# An antibody against a K Homology domain

One threonine in a helix of the target is touched by both chains of the starting antibody, which meet around it. The target is a K Homology domain-containing protein from Emiliania huxleyi, possibly just one domain of it, and the binder is an antibody Fv. All structures and binding outcomes here come from computation, and none has been measured.

Target sequence: PRVLKLLFPHNSCGVVMGRGGEFIRQLITATGASVRISQPSEMIVATQERVVTISGNVAAVDAAQDAIFQRM

Starting heavy and light chains: VH: QVQLVQSGAEMKKPGSSVKVSCKASGGTYRNYRTDWVRQAPGQGLEWMGGIVPNYGLIKYAEKFQGRLTITADRATNTAYMELSSLRFEDTAIYYCARLDFSLRTPRFNFYWGQGTLVTVSS VL: DIVMTQSPLSLPVTPGEPASISCRSNQSLDEDNDGIILNWYLQRPGQSPQVLIYFISRRAPGVPDRFSGSGSGTDFTLKISRVEAEDVGVYYCMQEDIMIATFGPGTKVDIK

This is the structural model for those sequences.
């Protein structure tokens, strides 16, 4: 099992969510990885970043990470 | 268009095992997930487990852990389930369900096999 | 353990009228609602199931727009704006928790 934590600017978290959360759901369904975005209330105020946490087996985490970056 | 064709009906005795196949044909994606879902006579749908071959990911419902094995042969585009220590209550239609996907685009294609009746009786 | 319930379990309908089916989970899998995977399936008599709605509200290819899904948290709804005779069958909701799926008990939709 692997856990990957990424910091994204609050205003860029839409990339991970997709319209209506469709992309994040696509990632979870397709890869079996857990993909979660911290709530806006948990934002790191100093940098205005939110945490994207990806966990699962190594291949699933790698695939989810790659898909997120390709979307950027 | 993908078609899923499952192996034929099986008559089994309690304590034995059954292996059901699910072959996909017709223009399939490289990335896919296959789930197994069964339906006892007059009952609802029950998820058993699933596999994502390219990621080496296999998951089982807790009640089937230890008796169910799901595998896939990517060369023949065939998924398998094998259920051991069969009981009378395992009599059901067993379906494979397949999700073809791409991580680059938000496209999902869903397919279901025709079902395989497994009857467990003495 | 995730438990899914559906209401009603039996739904007699008149063609041309709207219909609504409720699906409820005993616990929320995602506080933000962003990761909730909730799908609806139809199984017509004698047929394999088919996907109607995935990701709460997204219609599967070929599904008529009279079908719509909505919901959040633990409560989800499938609506049929005008029931047609071909809509007879059993409707199941299903929620995934990181690939582990749980189906609801089903709602049997029949013509009155």
């Amino acid at each position: 099992p692997r856990v990957l934590k990424l910091l994204f600017p609050h205003n860029s978290c839409g990339v991970v969510m997709g319209r209506g959360g469709e992309f994040i759901r696509q990632l979870i369904t397709a890869t079996g990885a857990s993909v979660r975005i911290s709530q806006p209330s948990e934002m790191i105020v100093a940098t205005q970043e939110r945490v994207v946490t990806i966990s699962g087996n190594v291949a699933a985490v790698d695939a989810a990470q790659d898909a997120i970056f390709q979307r950027m | 268009q993908v078609q899923l064709v499952q192996s034929g009906a099986e008559m089994k005795k309690p304590g034995s095992s059954v292996k059901v196949s699910c072959k996909a044909s017709g223009g399939t994606y490289r990335n896919y997930r296959t789930d197994w879902v069964r339906q006892a006579p007059g009952q609802g749908l029950e998820w058993m487990g699933g596999i994502v071959p390219n990621y080496g990911l296999i998951k089982y419902a807790e009640k089937f852990q230890g008796r169910l094995t799901i595998t896939a042969d990517r060369a023949t585009n065939t998924a398998y389930m094998e259920l051991s220590s069969l009981r009378f209550e395992d009599t059901a239609i067993y379906y494979c369900a397949r999700l073809d996907f791409s991580l680059r685009t938000p496209r999902f294609n869903f397919y279901w096999g025709q079902g395989t009746l497994v009857t467990v009786s003495s | 353990d995730i438990v899914m319930t559906q209401s009603p379990l039996s739904l007699p309908v008149t063609p041309g009228e709207p219909a609504s089916i409720s699906c409820r989970s005993n616990q929320s899998l995602d506080e933000d609602n962003d990761g909730i995977i909730l799908n609806w399936y139809l199984q017509r008599p004698g047929q394999s199931p088919q996907v109607l709605i995935y990701f709460i509200s997204r219609r599967a290819p070929g599904v008529p727009d009279r079908f719509s899904g909505s919901g959040s948290g633990t409560d989800f709804t499938l609506k049929i704006s005008r029931v047609e005779a071909e809509d007879v069958g059993v409707y199941y909701c299903m929620q995934e928790d990181i690939m582990i799926a749980t189906f609801g008990p089903g709602t049997k939709v029949d013509i009155k």

Numbering runs sequentially along each chain. Binder residues are marked heavy or light, and unmarked residues are the target's. Each round starts from the working design, the best so far, and is compared with it.

## The helix around Arg25 and Gln26

Heavy Pro106, in CDR3, only grazes Gln26. What does P106L do? Predicted binding is improved, and the change is kept. The leucine packs against Phe23 and Gln26, probably covering nonpolar surface that the compact proline cannot reach. The gain comes despite the loss of backbone hydrogen bonds from heavy Ser102 and heavy Thr105 to Gln26.

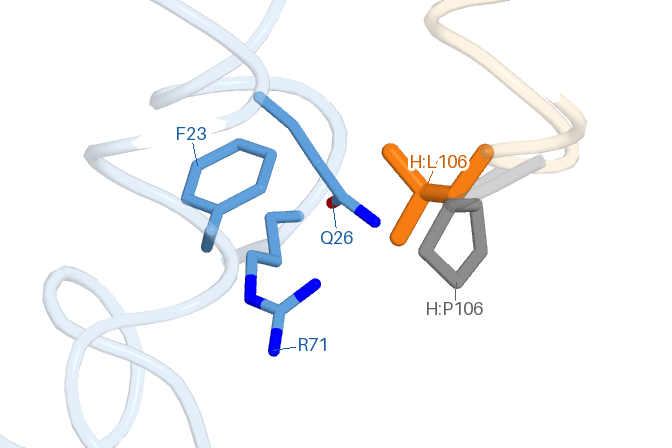
Heavy P106L beside Phe23, Gln26 and Arg71, with the old side chain gray, the new one orange and target residues blue. In every panel, a dashed line is a polar contact in that particular model; some don't hold up in repeat predictions, and the text doesn't count them.

Light Ile37, in CDR1, rests against Arg25 and Ile28. How does the smaller, more polar side chain of I37T fare? It gives a poorer predicted binder. Threonine just brushes Arg25 and Thr29 and no longer packs on Ile28, suggesting that this spot needs nonpolar reach.

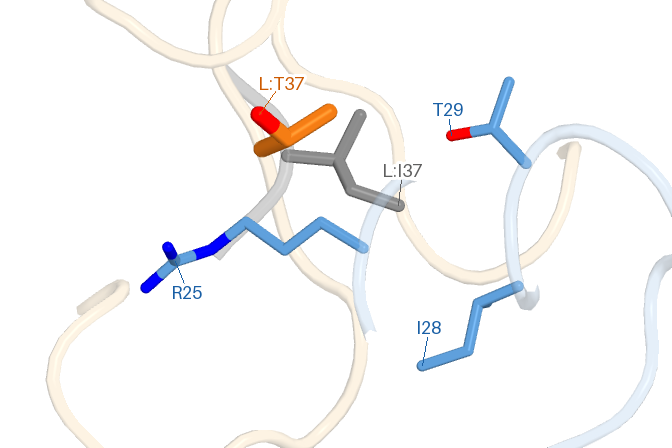
Light I37T with Arg25, Ile28 and Thr29.

Light Phe55, in CDR2, lies across Glu22, Arg25, Gln26 and Thr29. With both charges nearby, what comes of F55E? Predicted binding is sharply reduced, and no reliable pose emerges. Glutamate might pair with Arg25, but it gives up a broad ring and brings negative charge near Glu22, both plausible costs.

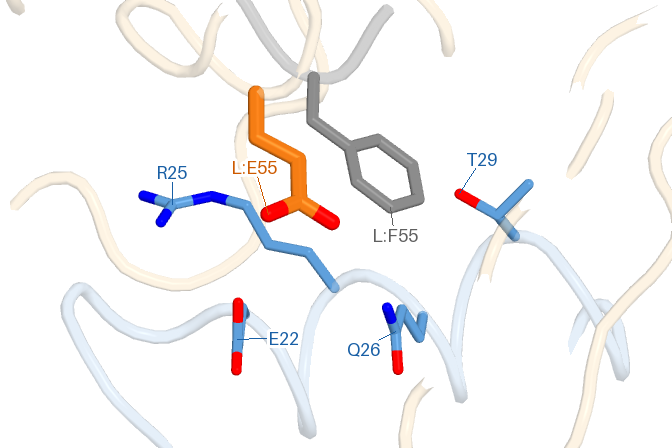
Light F55E with Glu22, Arg25, Gln26 and Thr29.

## Heavy CDR3 and the neighbouring light loops

Heavy Phe101 packs on Ala30, and heavy Leu103 on Ala67. What if aromatic and aliphatic trade places, through F101I and L103F? The result is a far poorer predicted binder, with no dependable placement on the target. Shape seems to matter beyond greasiness, though neither change can be blamed alone.

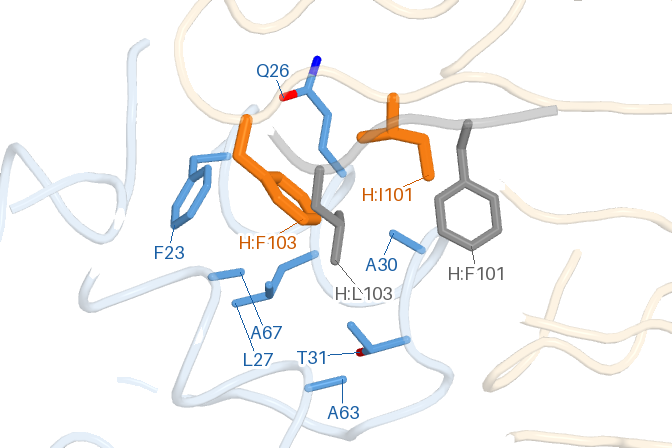
Heavy F101I and L103F among target residues including Leu27, Ala30 and Ala67.

What about F101Y alone, which adds a hydroxyl to the heavy ring touching Ala30? Predicted binding is reduced. Tyrosine still packs on Ala30, and heavy Leu103 even gains Leu27, so the contacts do not explain the decline. The hydroxyl may be awkward in nonpolar surroundings.

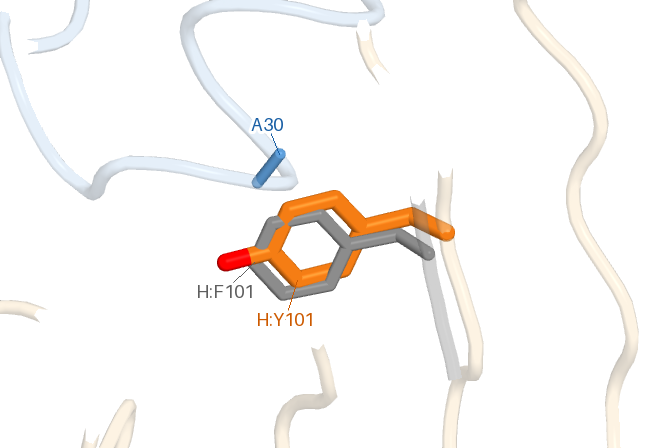
Heavy F101Y beside Ala30.

Light Ile37 packs on Arg25 and Ile28, while light Arg58 forms a salt bridge with Glu22. How do I37S and R58L behave together? This pair makes a much poorer predicted binder, and its pose is uncertain. Serine offers little to pack with and leucine cannot pair with a charge, so either loss could be responsible.

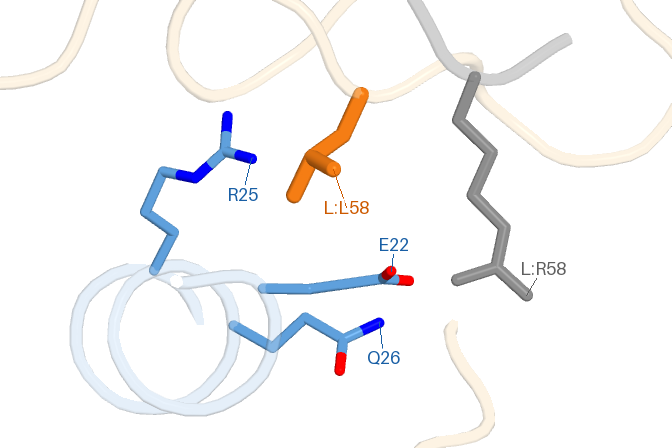
Light R58L with Glu22, Arg25 and Gln26.

Heavy Leu103 leans on Ala67. What happens when L103S makes it small and polar? Predicted binding is greatly reduced, with no trustworthy pose. The leucine probably anchors the loop on the nonpolar patch formed by Leu27, Ala30 and Ala67, which serine would leave uncovered.

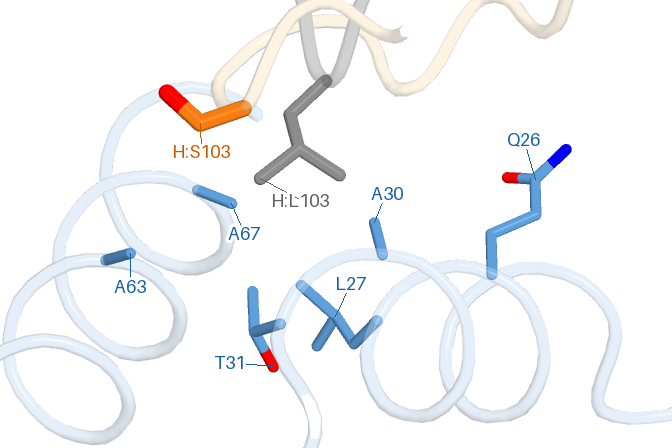
Heavy L103S among target residues including Leu27, Ala30 and Ala67.

Methionine is nonpolar and flexible. How does F101M do in place of the heavy phenylalanine on Ala30? It is a poorer predicted binder and cannot be placed with confidence. Taken with the tyrosine result, this suggests that the position prefers a rigid ring without a polar tip.

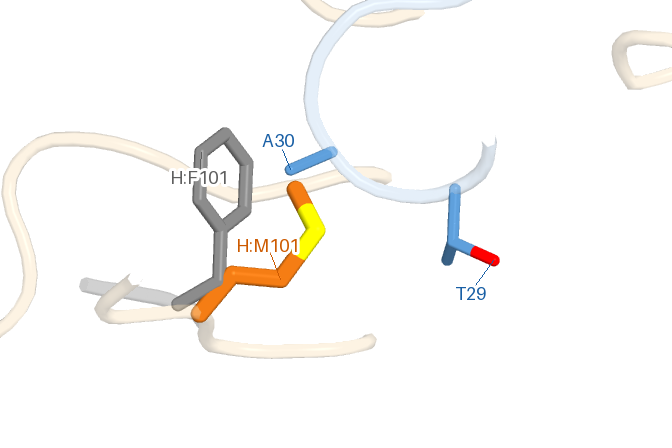
Heavy F101M with Thr29 and Ala30.

## The stretch from Thr29 to Gly32

Heavy Val52, in CDR2, barely reaches Ala30, and heavy Arg107 has no steady target contact. What follows from V52I with R107S? Predicted binding is improved, and both changes join the working design. Isoleucine packs on Thr31, while serine stays clear of the target. Elsewhere, heavy Leu103 gains Leu27, heavy Phe108 gains Ala30, and light Asn33 makes a backbone hydrogen bond to Arg25. The extra carbon may fill a gap, but an indirect effect of the serine on its loop is also possible.

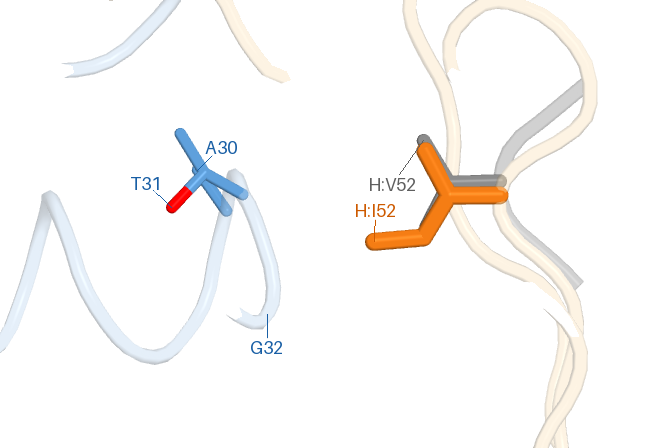
Heavy V52I with Ala30, Thr31 and Gly32.

Heavy Leu99, in CDR3, makes glancing contact with Thr29. Where does the larger ring of L99F lead? It yields a far poorer predicted binder. The ring does pack on Thr29, but heavy Phe108 loses Ala30, light Ile98 loses Ala33, and light Asp32 loses its hydrogen bond to Gln39. The added bulk probably shifts both chains on the target.

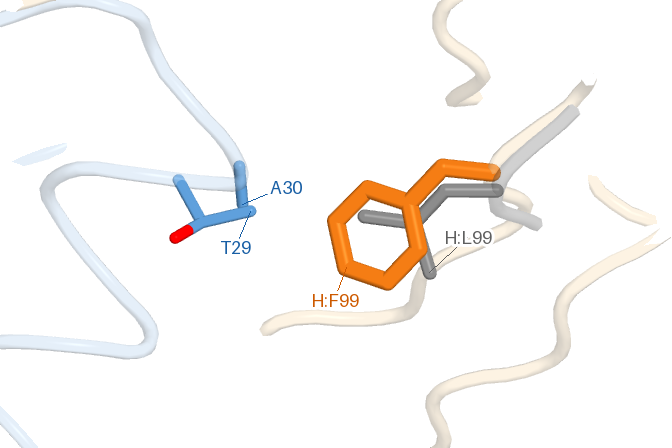
Heavy L99F with Thr29 and Ala30.

Heavy Leu57, in CDR2, sits against Gly32. Does moving its branch point with L57I matter? Predicted binding is essentially unchanged, so leucine stays. Isoleucine packs on Asn57 instead, apparently exchanging one modest contact for another.

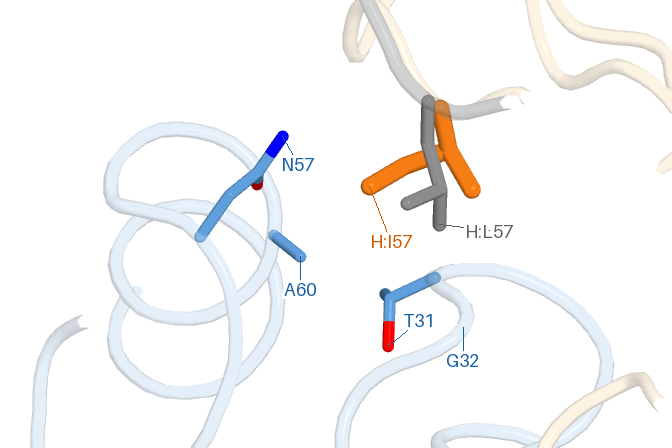
Heavy L57I with Thr31, Gly32, Asn57 and Ala60.

Light Glu96, in CDR3, has only a faint contact with Thr29. What is the effect of removing its charge with E96I? Predicted binding is heavily reduced, and no convincing pose is found. So slight a contact cannot account for this, and the glutamate may instead support the antibody's own loops.

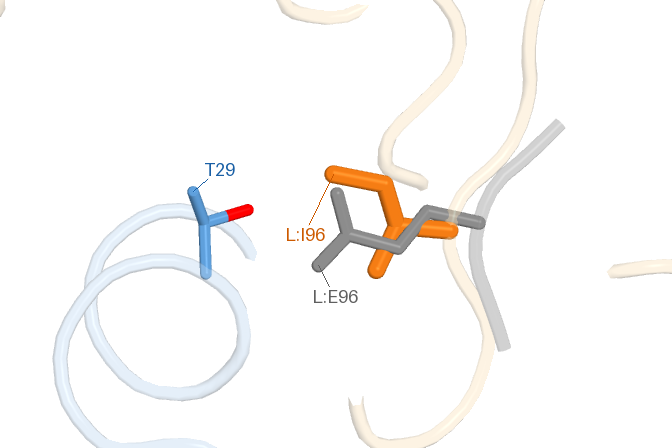
Light E96I near Thr29, with the variant laid onto the earlier design's pose.

## Loops flanking the helix

Light Ile36 hydrogen-bonds to Arg25 through its backbone, and light Phe55 covers Glu22, Arg25, Gln26 and Thr29. What do I36R and F55Y do together? They make a much poorer predicted binder. The backbone bond survives, but tyrosine packs only on Arg25, light Ile37 loses Ile28, and light Asn33 loses its bond to Arg25. The hydroxyl may displace the ring, or the new arginine may be repelled by Arg19 and Arg25. This round cannot separate the two.

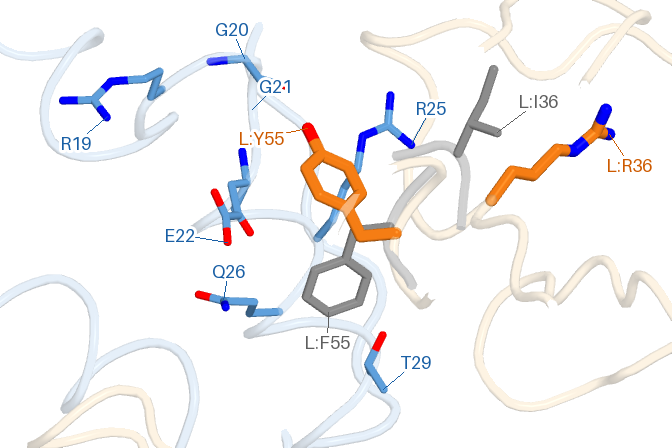
Light I36R and F55Y with target residues including Arg19, Glu22, Arg25 and Gln26.

Heavy Leu106 packs on Phe23 and Gln26, and light Glu96 grazes Thr29. How does heavy L106F fare alongside light E96T? Predicted binding is reduced. Phenylalanine keeps the same partners, and threonine has no steady contact. Heavy Leu103 loses Leu27, heavy Phe108 loses Ala30, and light Asp32 loses Gln39. Either a bulkier ring or the missing glutamate could have unsettled the fit.

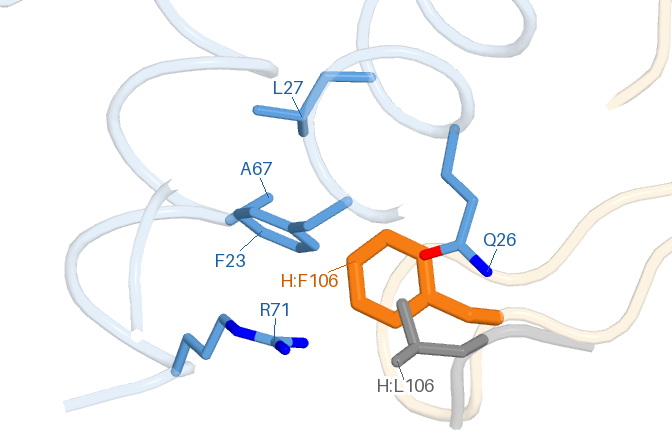
Heavy L106F with target residues including Phe23, Gln26 and Leu27.

Heavy Leu57 still rests on Gly32. What does the short, polar side chain of L57T bring? The design is a better predicted binder, and the change is kept. Threonine hydrogen-bonds to the backbone of Thr31, heavy Gly56 gains a backbone bond to Asn57, and heavy Tyr55 now packs on Ala60. Since the similarly branched isoleucine made no real difference, the hydroxyl is the likely cause, perhaps helped by the smaller size.

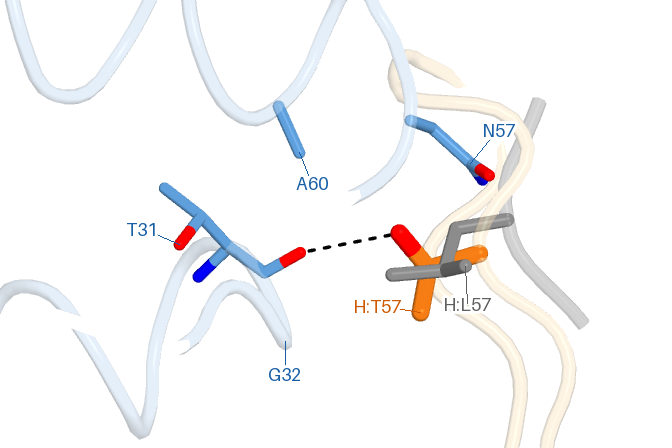
Heavy L57T with Thr31, Gly32, Asn57 and Ala60.

Light Gly35, in CDR1, skims Arg25 and Ile28. What happens when G35N gives it a side chain? Predicted binding stays about level, and glycine is retained. Asparagine packs on Ile24 and Ile28 and hydrogen-bonds to the backbone of Val35. The cost of replacing a flexible glycine may offset these gains.

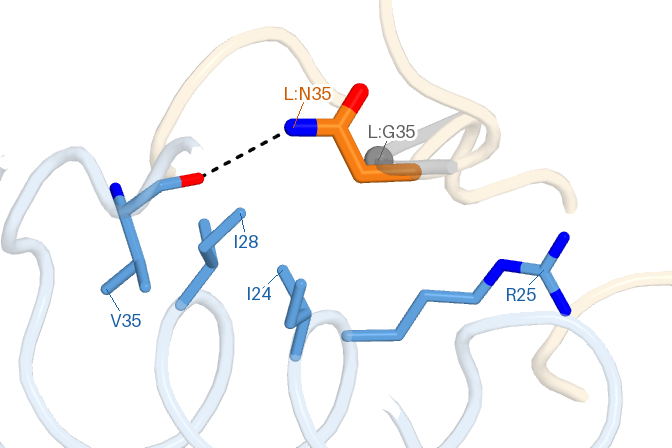
Light G35N with Ile24, Arg25, Ile28 and Val35.

## The whole interface

The best design carries heavy V52I, L57T, P106L and R107S, with the light chain unaltered. It is a far better predicted binder than the start, and its interface is modelled with confidence.

Final heavy and light chains: VH: QVQLVQSGAEMKKPGSSVKVSCKASGGTYRNYRTDWVRQAPGQGLEWMGGIIPNYGTIKYAEKFQGRLTITADRATNTAYMELSSLRFEDTAIYYCARLDFSLRTLSFNFYWGQGTLVTVSS VL: DIVMTQSPLSLPVTPGEPASISCRSNQSLDEDNDGIILNWYLQRPGQSPQVLIYFISRRAPGVPDRFSGSGSGTDFTLKISRVEAEDVGVYYCMQEDIMIATFGPGTKVDIK

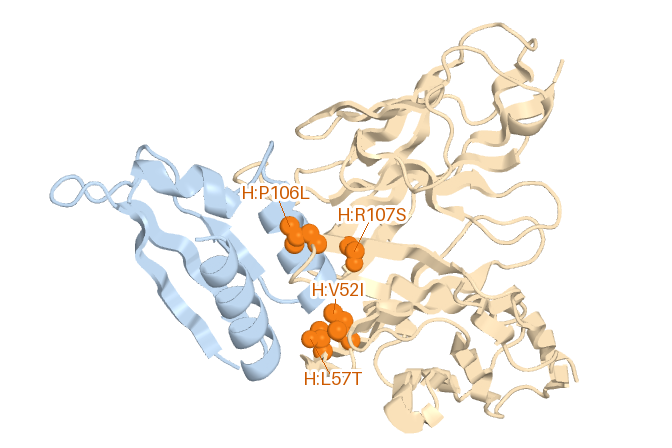
The final complex, with the target pale blue, the binder pale orange and the changed side chains as orange spheres.

The predictions favor well-fitted nonpolar side chains along the target's helix. Heavy CDR3 supplies Phe101 on Ala30, Leu103 on Leu27, Ala30 and Ala67, Leu106 on Phe23 and Gln26, and Phe108 on Gln26 and Thr29. Light Ile37 covers Arg25 and Ile28, and light Phe55 spans Arg25, Gln26 and Thr29. Heavy Ile52 and heavy Tyr55 extend the packing onto Thr31.

Polar groups are favored where they have a partner. Heavy Arg33 and heavy Thr57 bond to the backbone of Thr29 and Thr31 respectively, light Asp32 reaches Gln39, and light Arg58 pairs with Glu22, although it also lies near the like-charged Arg19.

The predictions argue against small polar residues at heavy 103 or light 37, an acid at light 55, tyrosine or methionine at heavy 101, and a ring at heavy 99. They also favor keeping light Glu96, even though it hardly meets the target.